# Fitting a helical minibinder to a Gordonia START domain protein

How can a small helical protein grip a surface where greasy side chains lie among positive charges? Nonpolar groups need covering, while lysines and arginines need water or a polar partner. This is the problem posed by our site on the coenzyme Q-binding protein COQ10 START domain-containing protein from Gordonia.

Target sequence: MIHEKYQLAVPAAPEVALAILKDVEGMDAWLRPHLPRWPKITASTWVVERTDDGDPLLVAAKTSALGISDETLTAYRWTPDGVTTTLRSSRVLRSSQSTYAIEETAAGTSLMRVEVSADVKIRLPRILERRMESVQRDFATALQRAFVAEAERRRRR

Starting minibinder, 87 residues: DEEEIKEIKEFVKVFIKHAEESIKEYEESGDVEELELAVENFNRVSNLYMEVLRKDGSEESKRIIKEALEKRESYKKRLEEVKRRNS

This is the structural model for those sequences.
Amino acid sequence: MIHEKYQLAVPAAPEVALAILKDVEGMDAWLRPHLPRWPKITASTWVVERTDDGDPLLVAAKTSALGISDETLTAYRWTPDGVTTTLRSSRVLRSSQSTYAIEETAAGTSLMRVEVSADVKIRLPRILERRMESVQRDFATALQRAFVAEAERRRRR
Amino acid sequence: DEEEIKEIKEFVKVFIKHAEESIKEYEESGDVEELELAVENFNRVSNLYMEVLRKDGSEESKRIIKEALEKRESYKKRLEEVKRRNS
């Protein structure tokens, strides 16, 4: 059972942060420079269904690390200031849910509160299980850095 | 580097063991899902050991990959036959 809760200072207005969250298919490109050199993490993500407004509603992903791959299907539910995601299917996870909530701070910056929970269903010896948890934390750190970098890039536009 | 290769080999050992256990369970119970798991685990072995081959170019790595692929294909054919009979 994985539970993560963190806050991320975003150097851009809330609408920019929300736009980055909606740019699911662009994530591979802005994330790749921040991924660790080892282990190799591959990820591709695409939108299967969109809302009437064009926002992602159902998102598919293929991911792999250390020989363990997953194909996920995740439902997105948008709010004016964020998104909640719920896992529909996975080879690796029994369940997963996330919440992203964005609020403006002073000077055109944002604070993004993130909560993620997941229940892992694959069996591994404990030492390998701990290693995969470490890989997941490294991925999450890379994602946070990449998000901030992309927010800075978009602000300059 | 050497730590990366060591880590790969540890994971490969687990995947091989799980594949062999799944085959034994399939042979005892006929549970098609165990055969599917074996195929998946041999596929994991070959894919992961490709990283070792890329780094060392060794004949041992080529042999391990070849053996994993041969087992994967053999059991995949068996799986397809079983699914055809059960459909």
């Amino acid at each position: 059972m994985i539970h993560e809760k963190y806050q991320l200072a975003v150097p851009a207005a809330p609408e920019v942060a929300l736009a980055i969250l909606k740019d699911v298919e662009g994530m591979d490109a802005w994330l790749r420079p921040h991924l660790p050199r080892w282990p190799k993490i591959t990820a591709s993500t695409w939108v299967v269904e969109r809302t009437d407004d064009g926002d992602p509603l159902l998102v598919a992903a293929k991911t792999s690390a250390l020989g363990i791959s997953d194909e996920t299907l995740t439902a997105y539910r948008w709010t004016p200031d964020g998104v909640t995601t719920t896992l529909r299917s996975s080879r690796v996870l029994r369940s997963s849910q996330s919440t992203y909530a964005i609020e403006e701070t002073a000077a055109g910056t944002s604070l993004m509160r993130v909560e993620v929970s997941a229940d892992v269903k694959i069996r591994l010896p404990r030492i390998l299980e701990r290693r995969m948890e470490s890989v997941q934390r490294d991925f999450a750190t890379a994602l946070q850095r990449a998000f901030v970098a992309e927010a800075e890039r978009r602000r300059r536009r | 580097d050497e730590e990366e290769i060591k880590e790969i080999k540890e994971f490969v050992k687990v995947f091989i063991k799980h594949a062999e256990e799944s085959i034994k369970e399939y042979e005892e119970s006929g549970d098609v899902e165990e055969l599917e798991l074996a195929v998946e685990n041999f596929n994991r072995v070959s894919n992961l050991y490709m990283e070792v081959l890329r780094k060392d170019g060794s004949e041992e790595s080529k042999r391990i990959i070849k053996e994993a692929l041969e087992k994967r294909e053999s059991y995949k054919k068996r799986l397809e036959e079983v699914k055809r009979r059960n459909s």

The structures and binding effects described here all come from computer prediction, not from measurement. Each variant is compared with the parent sequence, the best design up to that point. Substituted residues always belong to the binder.

## The tryptophan and the hydrophobic patch

Problem: Binder Ile8, in helix 1, rests against target Trp38, and Glu51, in helix 2, forms a salt bridge with target Lys40. Is the variant with Ile8 to Lys and Glu51 to Lys a weaker or stronger partner?

Solution: Much weaker, the prediction suggests, with no reliable binding pose. One lysine puts charge at a nonpolar contact and the other may repel Lys40, so either could be responsible.

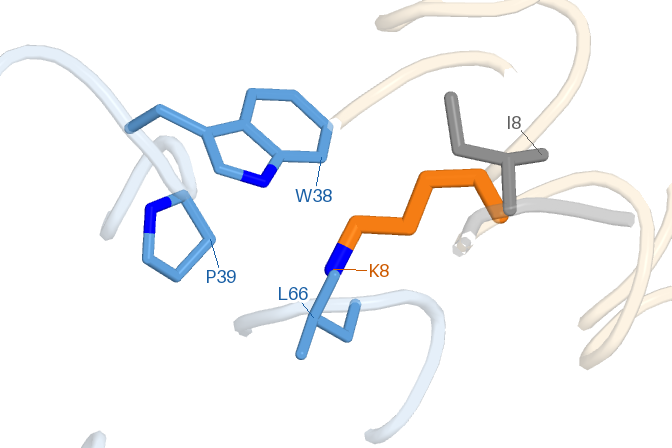
Ile8 to Lys, overlaid on the parent's pose near target Trp38, Pro39 and Leu66, with the old side chain gray, the new one orange and target residues blue. Throughout, dashed lines are the polar contacts of just the one model drawn; the text follows the consensus of the predictions, so the two can differ.

Problem: In helix 1, Glu7 hydrogen-bonds to target Trp38, lies against Leu66 and Arg131, and forms a salt bridge with that arginine. Glu10 has no lasting contact. Is binding gained or reduced with Glu7 to Asp and Glu10 to Ala?

Solution: Reduced, in the model. Asp7 keeps both polar interactions but misses Leu66, and Ala10 only grazes target Leu128. The shorter acid may fit less well, though its effect is not isolated.

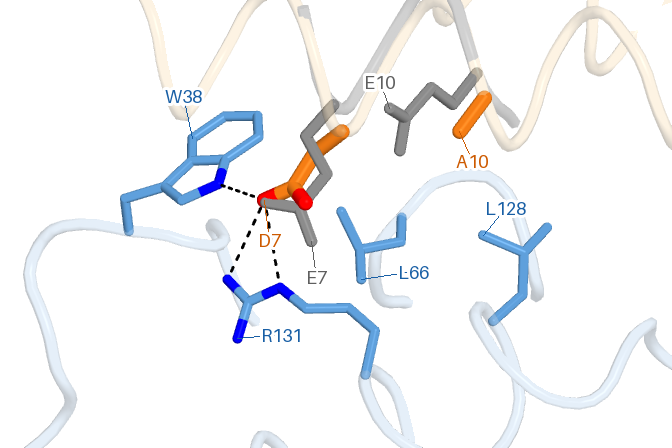
Glu7 to Asp and Glu10 to Ala, with target Trp38, Leu66, Leu128 and Arg131.

Problem: Glu10 has no steady partner, while Val14, one turn along, touches target Pro125 and Leu128. If we make Glu10 to Leu and Val14 to Tyr, do we lose affinity?

Solution: No, we are predicted to gain it, and this variant becomes the parent sequence. Leu10 reaches Leu128, and Tyr14 keeps both of valine's contacts. The pair probably shields more nonpolar surface from water.

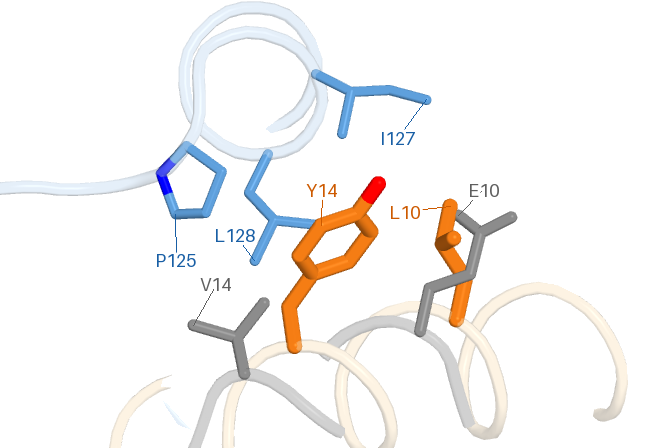
Val14 to Tyr and Glu10 to Leu, with target Pro125, Ile127 and Leu128.

Problem: Phe11, in helix 1, nestles among target Leu66, Leu128, Arg131 and Met132. Arg44, in helix 2, lies against target Gly67. Is complex formation favoured or disfavoured by Phe11 to Lys and Arg44 to Leu?

Solution: Strongly disfavoured in the prediction, which finds no dependable pose. Lysine seems a poor replacement for a ring in greasy surroundings beside an arginine, although Leu44 may contribute.

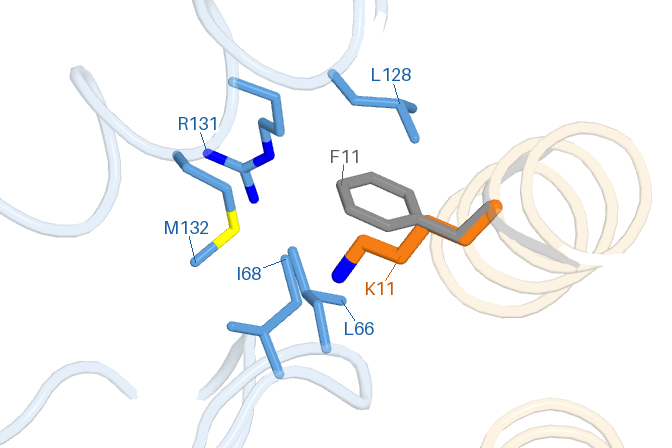
Phe11 to Lys, overlaid on the parent's pose among target Leu66, Ile68, Leu128, Arg131 and Met132.

Problem: Leu10 touches target Leu128, and Tyr14 touches Pro125 and Leu128. Is the variant with Leu10 to Glu and Tyr14 to Ile a weaker or stronger partner?

Solution: Weaker, it appears from the model. Ile14 retains both contacts, but Glu10 has no steady one. Losing leucine's nonpolar cover is the likelier cause, though the two substitutions are not separated.

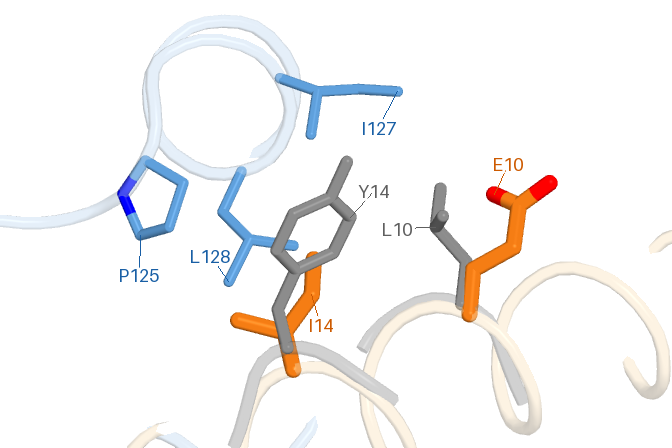
Tyr14 to Ile and Leu10 to Glu, with target Pro125, Ile127 and Leu128.

## The loops and the flanking arginines

Problem: Glu4, in helix 1, lies against target Trp38. Leu48, in helix 2, meets target Leu66 and Gly67, while Glu81, in helix 3, has no regular contact. Is binding gained or reduced with Glu4 to Ile, Leu48 to Tyr and Glu81 to Arg?

Solution: Greatly reduced, by prediction, and no pose is trustworthy. Tyrosine may be too bulky against the loop at Gly67. The variant also loses two acids, which could matter near a positive surface.

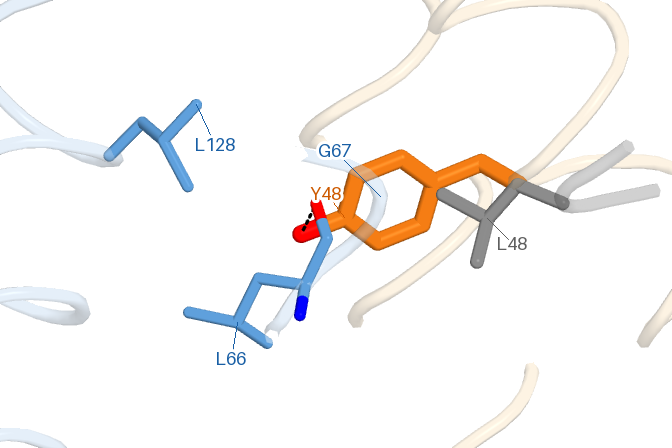
Leu48 to Tyr, with target Leu66, Gly67 and Leu128.

Problem: Glu7 engages target Trp38, Leu66 and Arg131, Leu10 touches Leu128, and His18, further along helix 1, brushes target Arg123. If we make Glu7 to Ser, Leu10 to Gln and His18 to Phe, do we lose affinity?

Solution: Yes, predicted affinity falls sharply, leaving no convincing pose. Serine cannot form a salt bridge and glutamine is more polar than leucine, so several losses may add up.

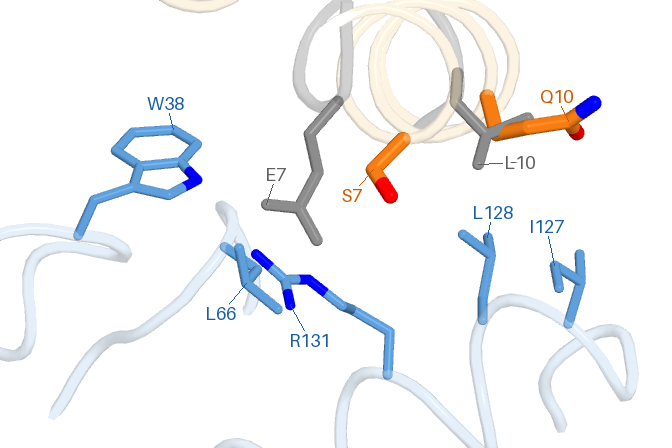
Glu7 to Ser and Leu10 to Gln, with target Trp38, Leu66, Ile127, Leu128 and Arg131.

Problem: Glu4 and Glu7 both contact target Trp38, and Glu7 also touches Leu66 and pairs with Arg131. Is complex formation favoured or disfavoured by Glu4 to Lys and Glu7 to Arg?

Solution: Heavily disfavoured, the model indicates, with no credible pose. Two new positive charges near target Arg37 and Arg131 plausibly turn attraction into repulsion.

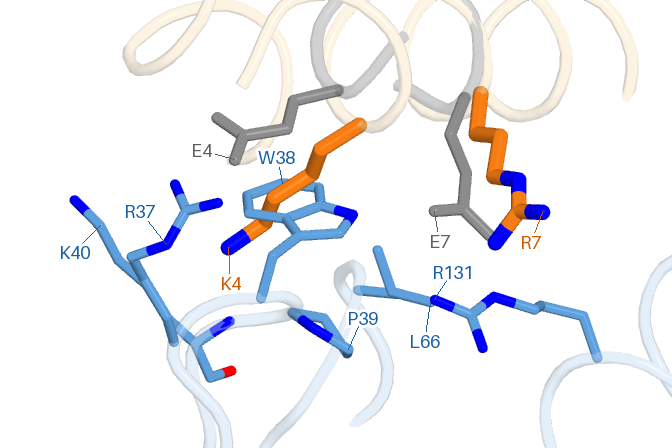
Glu7 to Arg and Glu4 to Lys, overlaid on the parent's pose near target Arg37, Trp38, Lys40 and Arg131.

Problem: Ile8 rests on target Trp38. In helix 2, Glu40 forms a salt bridge with target Arg91, and Leu48 meets Leu66 and Gly67. Is the variant with Ile8 to Leu, Glu40 to Lys and Leu48 to Trp a weaker or stronger partner?

Solution: Far weaker, as computed, and its placement is uncertain. A second large aromatic at position 48 fits the idea of crowding, but the charge reversal facing Arg91 or the altered branching at position 8 could also be responsible.

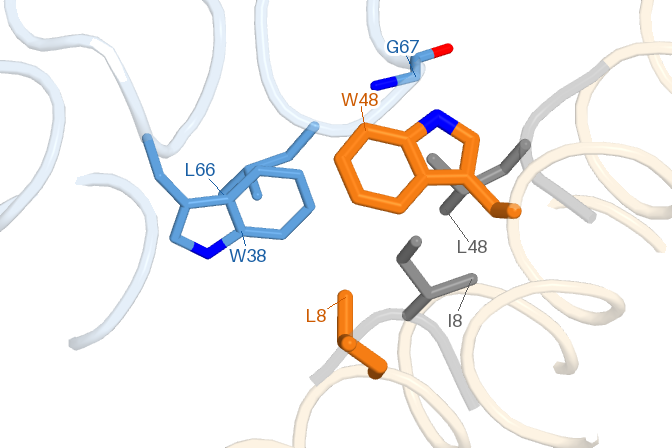
Leu48 to Trp and Ile8 to Leu, with target Trp38, Leu66 and Gly67.

## The rim of the interface

Problem: In helix 1, Ile5 and Val12 have no lasting target contact, and His18 only skims target Arg123. Is binding gained or reduced with Ile5 to Ala, Val12 to Leu and His18 to Thr?

Solution: Gained, according to the prediction, and all three are carried forward. Ala5 and Leu12 still lack steady contacts, while Thr18 grazes target Pro125. Elsewhere, binder Phe15 now reaches target Leu128, and binder Asn47 settles against target Gly67 and hydrogen-bonds to its backbone. The helices may seat slightly differently, but no single substitution can be credited.

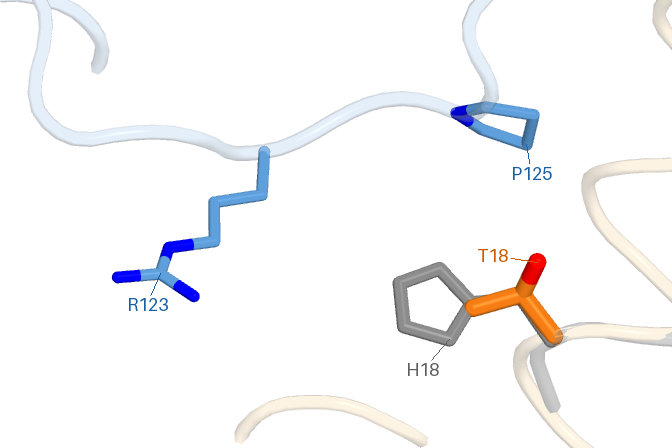
His18 to Thr, with target Arg123 and Pro125.

Problem: Tyr14 now covers target Pro125, Ile127 and Leu128, while Arg54, in helix 2, has no steady partner. If we make Tyr14 to Gln and Arg54 to Glu, do we lose affinity?

Solution: No, the model has us gaining it, giving a new parent sequence. Gln14 touches only Leu128 and Glu54 makes no lasting contact, so contacts do not explain the gain. Longer-range electrostatics might, since Arg54 sat near target Lys40 in the starting design.

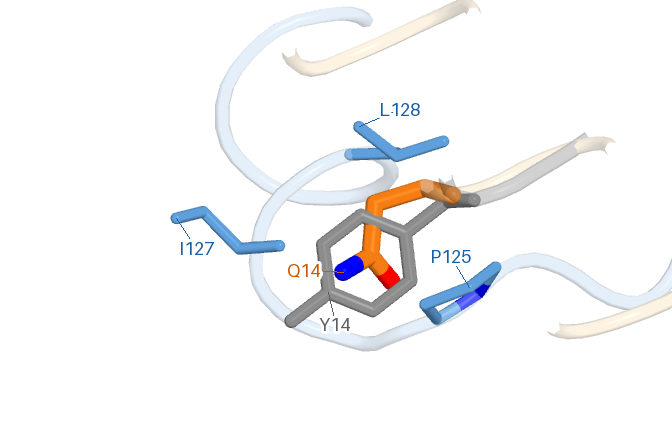
Tyr14 to Gln, with target Pro125, Ile127 and Leu128.

## The face of helix 2 and its neighbours

Problem: Asp1, at the binder's tip, has no regular contact, and Glu51 now leans on target Trp38. Is complex formation favoured or disfavoured by Asp1 to Glu and Glu51 to Lys?

Solution: Strongly disfavoured in the model. Neither new residue holds a contact. Binder Glu7 regains target Leu66, but binder Asn47 loses a hydrogen bond to target Ser69, and binder Lys55 leaves Trp38. Since the change at the tip is mild, repulsion between Lys51 and target Lys40 is the likelier cause.

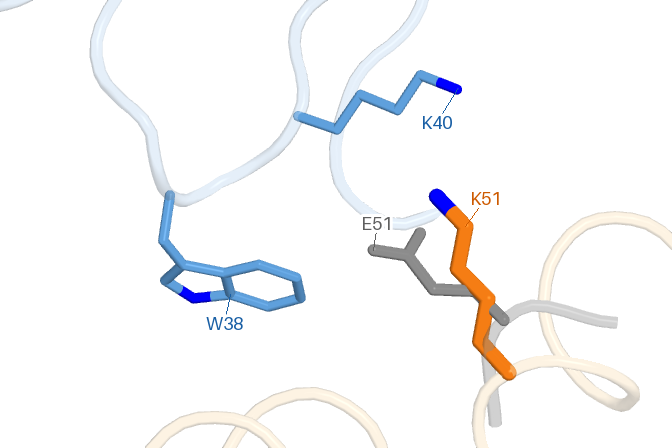
Glu51 to Lys, with target Trp38 and Lys40.

Problem: In helix 2, Glu34 and Leu37 lightly brush target Arg123, and Glu51 leans on Trp38. Is the variant with Glu34 to Gln, Leu37 to Arg and Glu51 to Ala a weaker or stronger partner?

Solution: Apparently neither, by prediction, so the parent sequence stays. Gln34 loses touch, Arg37 sits near the like-charged Arg123, and Ala51 just grazes Trp38. Binder Glu7 picks up target Leu66, while binder Phe15 loses target Gly67. Unless effects cancel, avoiding positive charge at position 51 seems to matter more than keeping an acid.

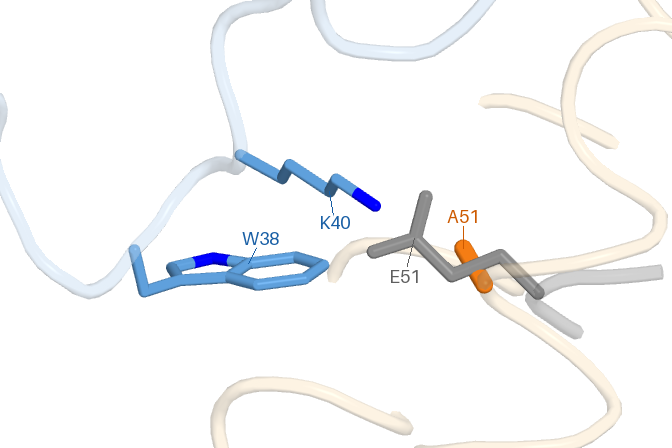
Glu51 to Ala, with target Trp38 and Lys40.

Problem: Glu7 holds target Trp38 and Arg131. Asn47 lies against target Gly67 and hydrogen-bonds to its backbone and to Ser69. Is binding gained or reduced with Glu7 to Asp and Asn47 to Leu?

Solution: Markedly reduced, the prediction says. Asp7 keeps its hydrogen bond and salt bridge and also packs against Trp38. Leu47 still touches Gly67, but its side chain cannot hydrogen-bond. That loss probably matters, although Asp7 appeared in an earlier weakened variant too.

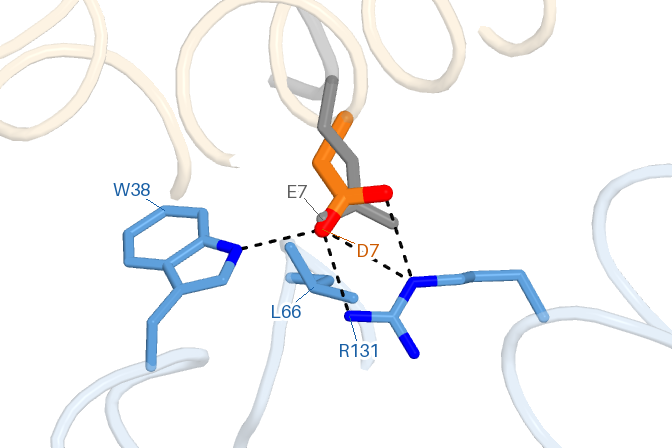
Glu7 to Asp, with target Trp38, Leu66 and Arg131.

Problem: Leu10 now rests on target Ile127, Arg44 on Gly67, and Lys55, in helix 2, on Trp38. If we make Leu10 to Gln, Arg44 to Ser and Lys55 to Tyr, do we lose affinity?

Solution: Yes, modelled affinity falls steeply. Gln10 scarcely reaches Ile127 and Tyr55 has no steady contact. Ser44 hydrogen-bonds to the Gly67 backbone, binder Glu7 gains target Leu66, and binder Leu37 packs against target Arg123. These additions apparently cannot offset the packing lost at the substituted positions.

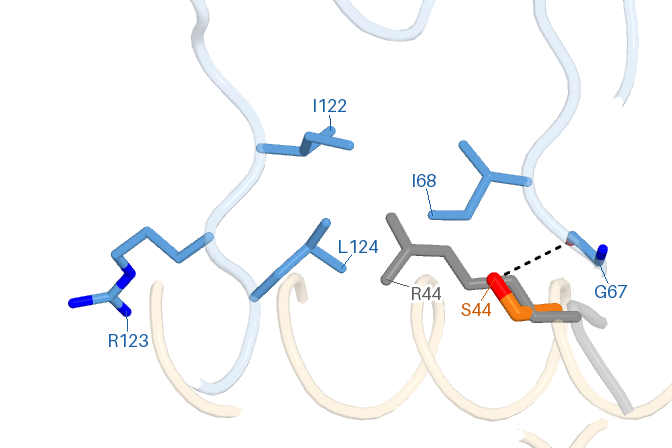
Arg44 to Ser, with target Gly67, Ile68, Ile122, Arg123 and Leu124.

## What this target wants

The best design carries Ile5 to Ala, Glu10 to Leu, Val12 to Leu, Val14 to Gln, His18 to Thr and Arg54 to Glu. It is predicted to bind far better than the start, with a confidently modelled interface.

Its sequence: DEEEAKEIKLFLKQFIKTAEESIKEYEESGDVEELELAVENFNRVSNLYMEVLEKDGSEESKRIIKEALEKRESYKKRLEEVKRRNS

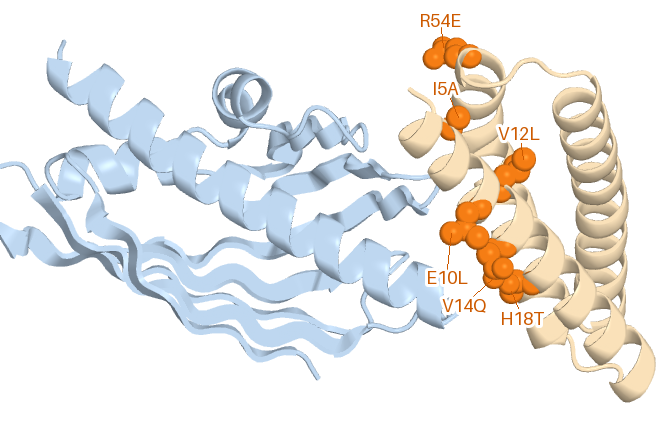
The whole final complex, with the target pale blue, the binder pale orange and side chains that differ from the start as orange spheres.

Because substitutions came in groups, each preference is an inference. The predictions favour a nonpolar centre: binder Phe11 among target Leu66, Leu128, Arg131 and Met132, Phe15 on Gly67, Ile68 and Leu128, Ile8 on Trp38, and Leu10 on Ile127. Position 14 can be polar.

Along the target's Leu66 to Ser69 stretch, they favour a medium-sized leucine at binder position 48, a hydrogen-bonding asparagine at 47 and the long Arg44 against Gly67. Binder Glu51 and Lys55 add packing on target Trp38.

Around this centre, they favour glutamates at binder positions 4, 7 and 40, facing target Arg37, Arg131 and Arg91 respectively. They argue against positive charge at those positions or at 51, lysine at 8 or 11, a shorter side chain at 7, a polar one at 10, and bulky aromatics at 48.